The target is Fas apoptotic inhibitory molecule from Bdelloidea.

Target sequence: MGDIAGRWQVVLADGIHTVEFEHGTTSGKRVIRVDNNEVLRHSWLFKLVGTETFKIGTHKCTITIEAVDNFAYEYSLEVDGTPLEKFNKNRSKISRTWILTLDGVDYRVVFEKDTVHLWVNGQIIEAEVNFTDYGTETVFEINGHPAVLKAGSSNHPRSGIQHNLFVDGCLVPQADESEIQ

Starting minibinder: SKKRKYLTPAQFNRELVRLTRRILELRDQELEAEEAGGGEDEGVRRRRQREIEELRRQFRELLDILDEQAQ

The predicted pose of the binder on its target:
């Protein structure tokens, strides 16, 4: 029926969103789905190339359709004006992500460094922030489990600023989402 | 760039704390203004937004300095 012309994953603090794009190379059909929810449909268009815009939360997204041959098209996704691969890579510089399982439930914890927002499974949570001589400690809970996010530079000269999450007193390894496309 | 300052771990931590504290203060002000029904003067709101953007820029600059020092 429709041909999936593109599939991308957008890494955001509230989750990793899947964008699917259908393109009818004869009818000019365009369908955009975000996380399996249809957000745009044109069942027929004269123009077979061009752009479509939509939003994921507050982020403006643009899919561009370009002809590369008589019967071949290229499809690309930009988020907030930045090509997706660069957008996802830039996100990994300004945020940290942890993935853990507590009581059989999976949690994605995201800390946004430059906004000081803490996300748990897509929800911003309120936390107590304590200031120390060694940086900050953000105290919260995940489904009743005590959690502490420690941010600061160690006395080790080459370590940089560390963001370490402890849940139930145990260090949680950081997840790497920089290579998602 | 040749204009880079070098920061000790203690200096990084003080900057981290300063930036985090101020951002949290401004977020509290924004929340209080919303809870008061949005009657806040627009000039005040715009100045707060500009300060938040400047603090975010300073955070990113701090992170850049750290990346350079780790090399």
């Amino acid at each position: 029926m429709g041909d999936i012309a593109g599939r991308w994953q957008v890494v955001l603090a509230d989750g990793i969103h899947t964008v699917e794009f259908e393109h009818g190379t004869t009818s000019g059909k365009r369908v955009i789905r975000v996380d399996n929810n249809e957000v745009l449909r044109h069942s027929w268009l004269f123009k077979l190339v061009g752009t479509e815009t939509f939003k994921i939360g507050t982020h403006k997204c643009t899919i561009t359709i370009e002809a590369v041959d008589n019967f071949a098209y290229e499809y690309s996704l930009e988020v907030d004006g930045t090509p997706l691969e660069k957008f996802n890579k830039n996100r990994s510089k300004i945020s940290r992500t942890w993935i853990l399982t507590l009581d059989g439930v999976d949690y994605r914890v995201v800390f946004e460094k430059d906004t000081v927002h803490l996300w748990v499974n897509g929800q911003i949570i309120e936390a107590e922030v304590n200031f120390t001589d060694y940086g900050t400690e953000t105290v919260f809970e995940i489904n009743g489990h005590p959690a502490v996010l420690k941010a600061g530079s160690s006395n080790h000269p080459r370590s940089g600023i560390q963001h370490n999450l402890f849940v139930d007193g145990c260090l949680v390894p950081q997840a790497d989402e920089s290579e998602i496309q | 760039s040749k204009k880079r300052k070098y920061l000790t771990p203690a200096q990084f931590n003080r900057e981290l704390v300063r930036l985090t504290r101020r951002i949290l203060e401004l977020r509290d002000q924004e929340l209080e203004a919303e809870e008061a029904g949005g009657g806040e003067d627009e000039g005040v709101r715009r100045r707060r937004q500009r300060e938040i953007e400047e603090l975010r820029r300073q955070f990113r600059e701090l992170l850049d300095i750290l990346d350079e020092q780790a090399q």

Nothing here has been measured at the bench; all structures and effects on binding are computed predictions.

## Variant 1: L63E

The predicted effect of L63E on binding, judged against the starting design, is neutral. L63, on the binder's second helix, rests against target K113, and glutamate turns that contact into a salt bridge. Elsewhere, binder N13 gains a hydrogen bond to target S153, while binder P9 loses target N155. The new charge pair may only repay the cost of giving up leucine's packing. The start remains the working design.

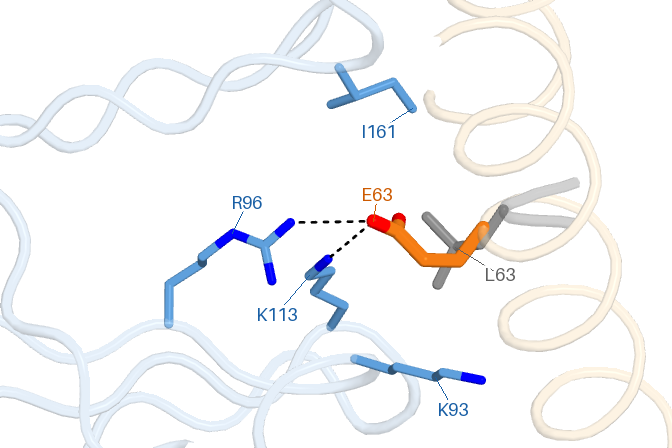
L63E is shown with the old side chain in gray, the new one in orange, and target K93, R96, K113 and I161 in blue. Each close-up shows one of several predicted models, with close polar atoms joined by dashes; the discussion ignores those that don't recur across predictions.

## Variant 2: L62V

L62V, applied to this binder, yields predicted binding about equal to that of the working design. L62 on helix 2 only grazes target I161, and the shorter valine makes no consistent target contact, although binder F59 picks up target V116. There is probably little to lose here, and leucine stays.

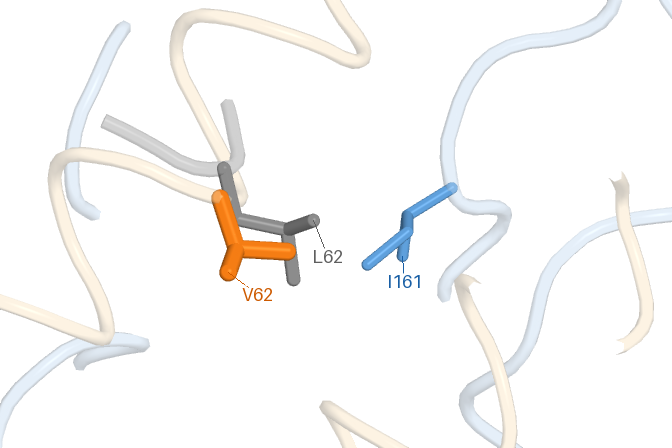
L62V is shown beside target I161.

## Variant 3: F59Y

The swap is F59Y, and the computed outcome is essentially no change in binding. F59 on helix 2 lies against target D114. Tyrosine keeps that contact and also reaches target K113, but binder P9 loses target S154 and N155. The added hydroxyl seems to be accommodated without net benefit, so the swap is not kept.

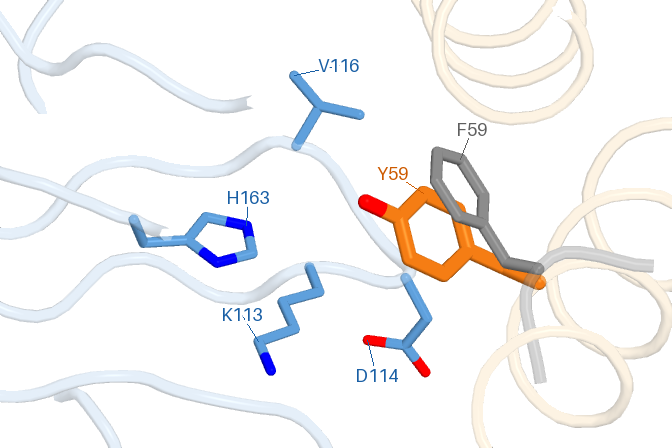
F59Y is shown with target K113, D114, V116 and H163.

## Variant 4: R56L

With R56L, interaction with the target is expected to be disfavoured. R56 on helix 2 sits against target D114 and T115 and forms a salt bridge with the aspartate. Leucine cannot supply that charge, which is a likely reason for the decline. The variant has no reliably predicted placement on the target, so its own contacts are unknown. R56 stays.

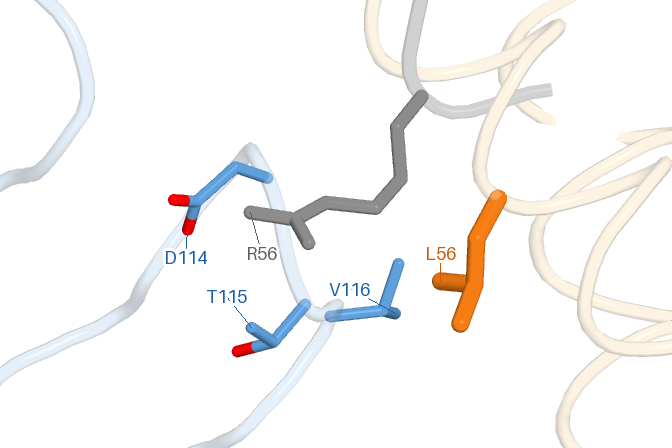
R56L is shown with target D114, T115 and V116.

## Variant 5: I23T

In this model, I23T appears to leave the binder worse at binding the target. I23 on helix 1 makes a hydrophobic contact with V116, on a target strand. Threonine is also branched, but it is smaller and polar, and presumably a poorer partner for valine. How the variant docks is uncertain, and isoleucine is retained.

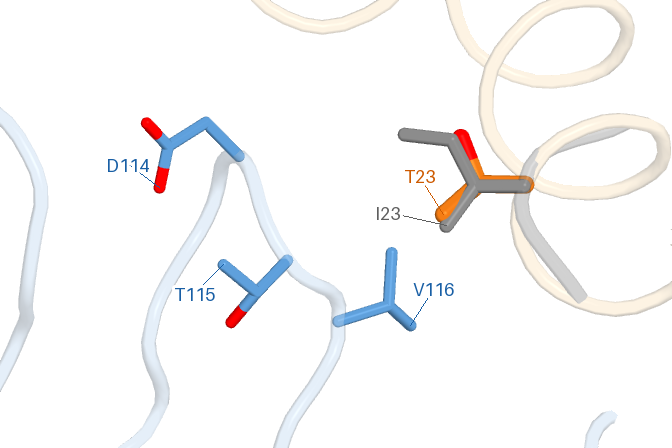
I23T is overlaid on the working design's pose, with target D114, T115 and V116.

## Variant 6: R27L

Judged against the working design, the effect of R27L is a reduction in predicted binding. R27 on helix 1 hydrogen bonds to the backbone of target T115 and V116 and leans on target H117. A leucine side chain has no donors for those bonds, which may explain the loss, though the modelled complex is too uncertain to confirm it. The swap is dropped.

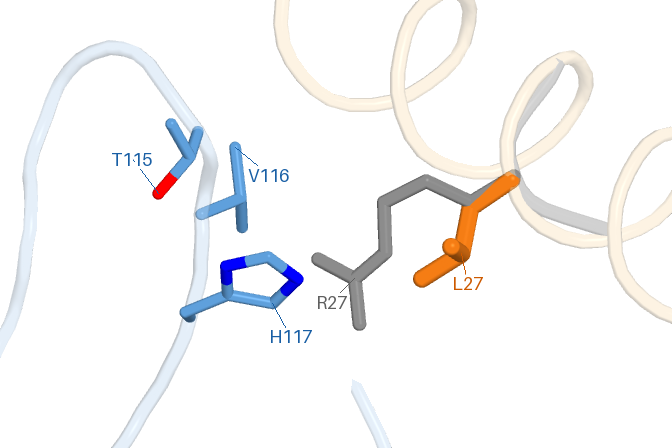
R27L is overlaid on the working design's pose, with target T115, V116 and H117.

## Variant 7: L16R

Applying L16R yields what is predicted to be a looser binder. L16 on helix 1 nestles against A151, a small nonpolar residue on a target strand. No dependable binding geometry emerges for the variant, but a long, charged arginine is plausibly hard to fit and solvate there. L16 stays.

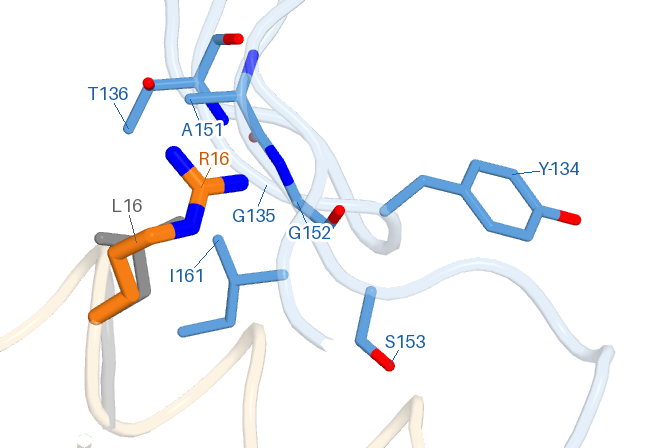
L16R is overlaid on the working design's pose, near target residues including T136, A151, G152 and I161.

## Variant 8: V17S

The binder receives V17S, and the result is a decline in modelled binding. V17 on helix 1 touches target F131 and G135. The serine variant cannot be placed with confidence; my inference is that a hydroxyl suits the target's phenylalanine ring less well than a nonpolar group does. Valine is retained.

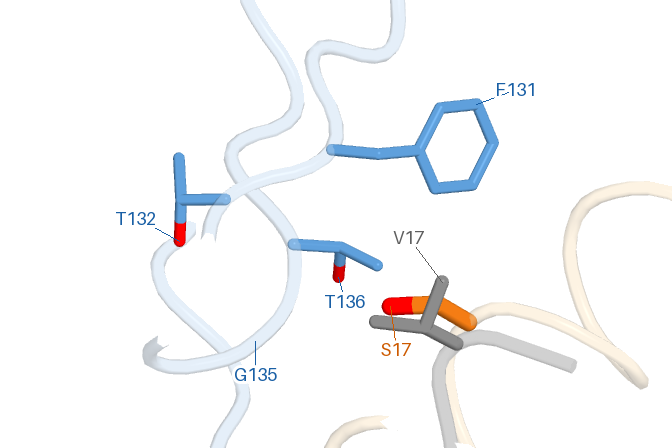
V17S is shown with target F131, T132, G135 and T136.

## Variant 9: R27N

Under R27N, interaction with the target is predicted to be disfavoured. Asparagine can donate hydrogen bonds, but it is probably too short to reach the backbone of target T115 and V116 as arginine does. Its actual contacts are unresolved. Since leucine also scores below arginine here, the position seems to need both length and donors. R27 stays.

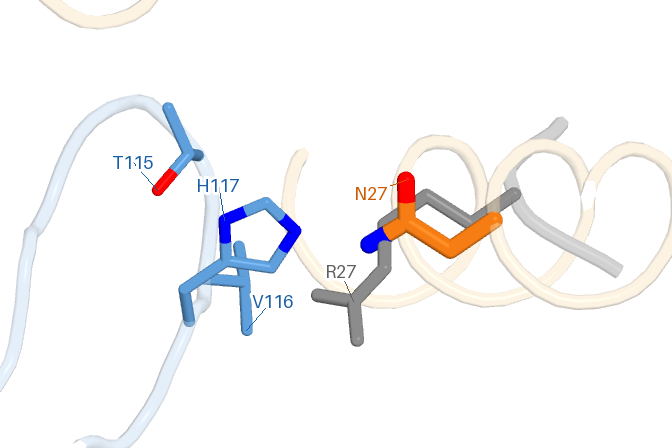
R27N is shown with target T115, V116 and H117.

## Variant 10: L63F

In this model, L63F appears to leave the binder far better at binding the target. Phenylalanine keeps leucine's contact with target K113 and adds target H163. Other contacts shift too: binder I23 gains target T115, and target V116 gains binder F59 while losing binder L24.

A broad aromatic ring can lie against both a lysine's hydrocarbon stem and a histidine ring, so it likely fills space that neither leucine nor glutamate covers. L63F is carried into the working design.

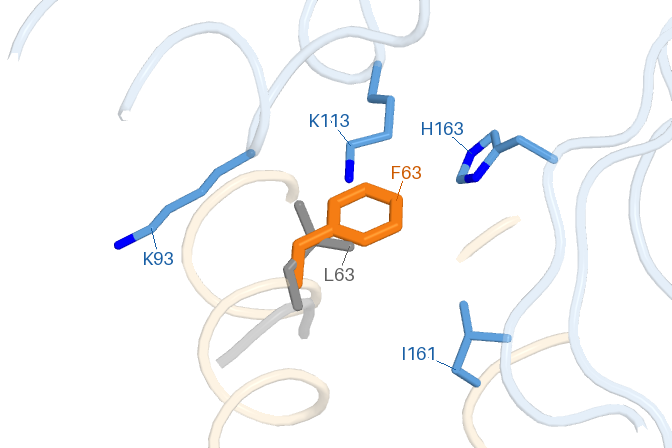
L63F is shown with target K93, K113, I161 and H163.

## Variant 11: F12M

The predicted effect of F12M, judged against the working design with F63, is an improvement in binding. F12 on helix 1 contacts target G152, S153 and I161. Methionine gives up G152, keeps the others, and reaches P157 and G160 in the target loop. Binder L62 also settles against target I161. A flexible side chain may follow this loop more closely than a rigid ring can. F12M is kept.

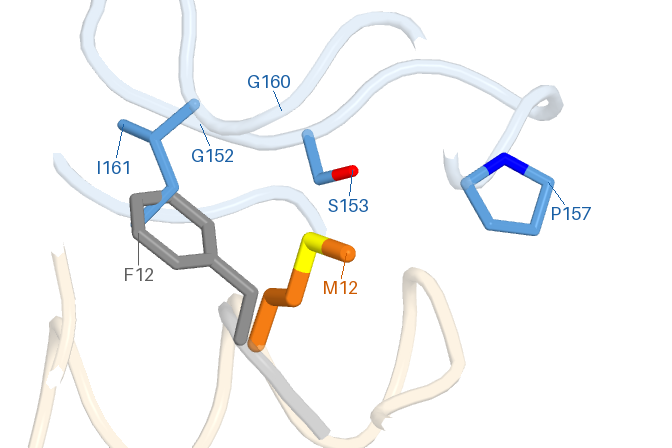
F12M is shown with target G152, S153, P157, G160 and I161.

## Variant 12: N13K

N13K, applied to this design, is predicted to yield a much looser binder. N13 on helix 1 fits among target Y134, G135, G152 and S153, and hydrogen bonds to the backbone of that serine. Glycines let a partner come close to the main chain, which probably suits a compact amide far better than a long, charged lysine. The variant gives no trustworthy complex to check this against. N13 stays.

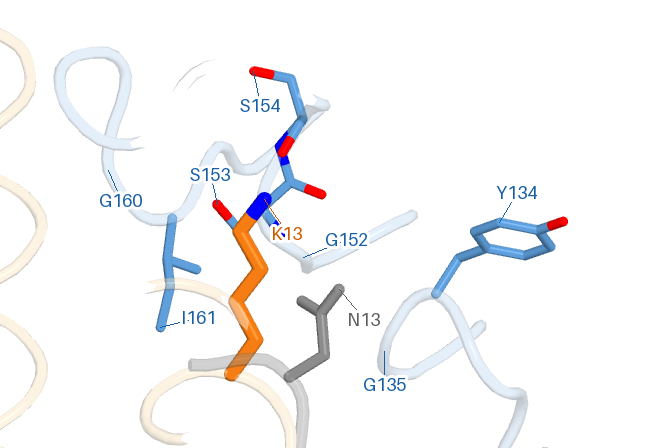
N13K is overlaid on the working design's pose, near target residues including Y134, G135, G152 and S153.

## Variant 13: L66A

The swap is L66A, and the computed outcome is improved binding. L66 on helix 2 touches target G160 and I161, and so does alanine, while binder L16 loses a contact with target I161. These contacts do not explain the gain, though the smaller side chain might crowd the loop less. L66A joins L63F and F12M in the working design.

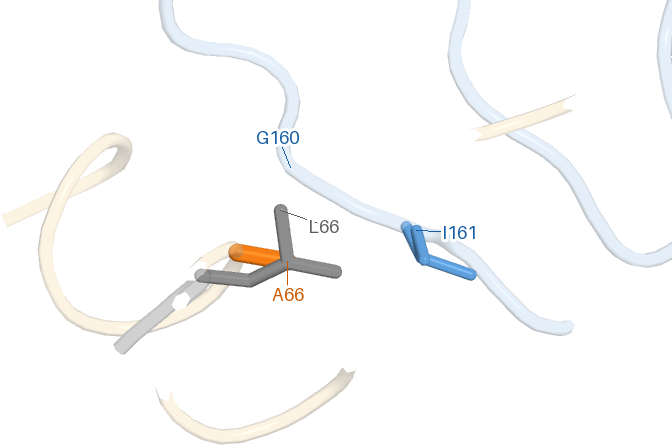
L66A is shown with target G160 and I161.

## Variant 14: A70E

With A70E, interaction with the target is expected to be largely unaffected. A70, near the end of helix 2, just brushes target R158, S159 and G160. Glutamate makes firmer contact with target S159 and hydrogen bonds to target Q162. At the rim of an interface, such a bond may merely replace one to water. Alanine stays.

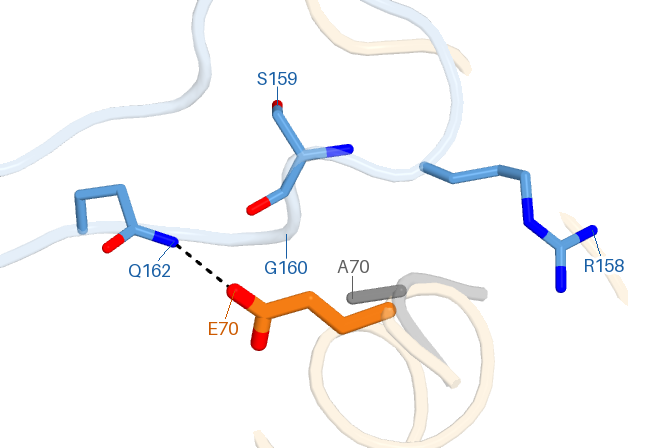
A70E is shown with target R158, S159, G160 and Q162.

## Variant 15: V17A

In this model, V17A appears to leave binding no better or worse. Alanine keeps valine's contact with target F131 but loses target G135, while target V116 gains binder L24 and loses binder T20. Set beside V17S, this suggests that nonpolar character matters more than valine's bulk, although serine was tested in an earlier background. The working design keeps valine.

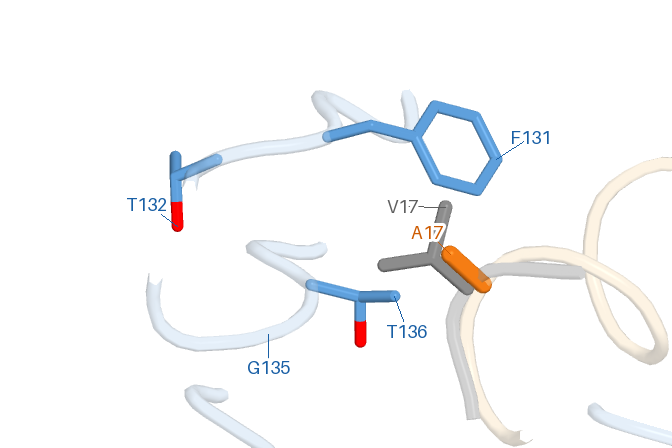
V17A is shown with target F131, T132, G135 and T136.

## The resulting design

The best design overall carries F12M, L63F and L66A. Its interface is modelled with confidence, and it is predicted to bind far better than the start.

Final sequence: SKKRKYLTPAQMNRELVRLTRRILELRDQELEAEEAGGGEDEGVRRRRQREIEELRRQFRELFDIADEQAQ

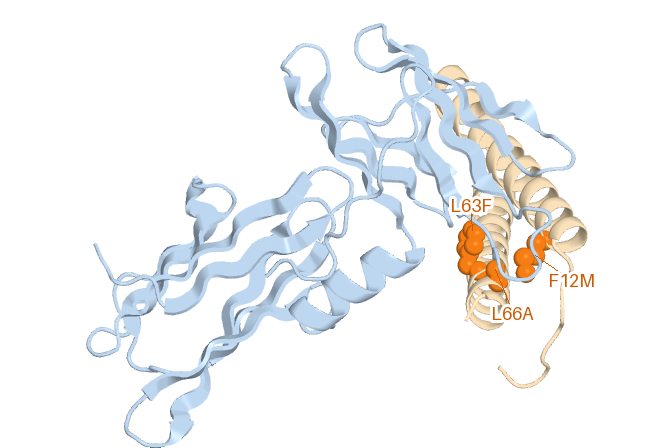
The whole final complex is shown with the target in pale blue, the binder in pale orange, and binder M12, F63 and A66 as orange spheres.

## What this target wants from a binder

The predictions favor a mostly nonpolar face on helix 1, where binder L16, V17, T20, I23 and L24 cover target V116, V129, F131, T136 and A151. Charge at binder position 16 or a hydroxyl at 17 or 23 is disfavoured, while alanine is tolerated at 17.

Around that face, they favor specific polar partners: a compact amide at binder 13 for the backbone of target S153, a long donor at 27 for the backbone of target T115 and V116, and a positive charge at 56, which joins binder R60 in pairing with target D114. Avoid shortening the arginines at 27 and 56, and especially avoid lysine at 13.

The predicted gains cluster around target G160, I161 and H163. This region prefers an aromatic ring at binder 63, a flexible hydrophobic side chain at 12 and a small one at 66. Adding polar groups at binder 59, 63 or 70 brings no clear predicted benefit, even where a new salt bridge or hydrogen bond forms.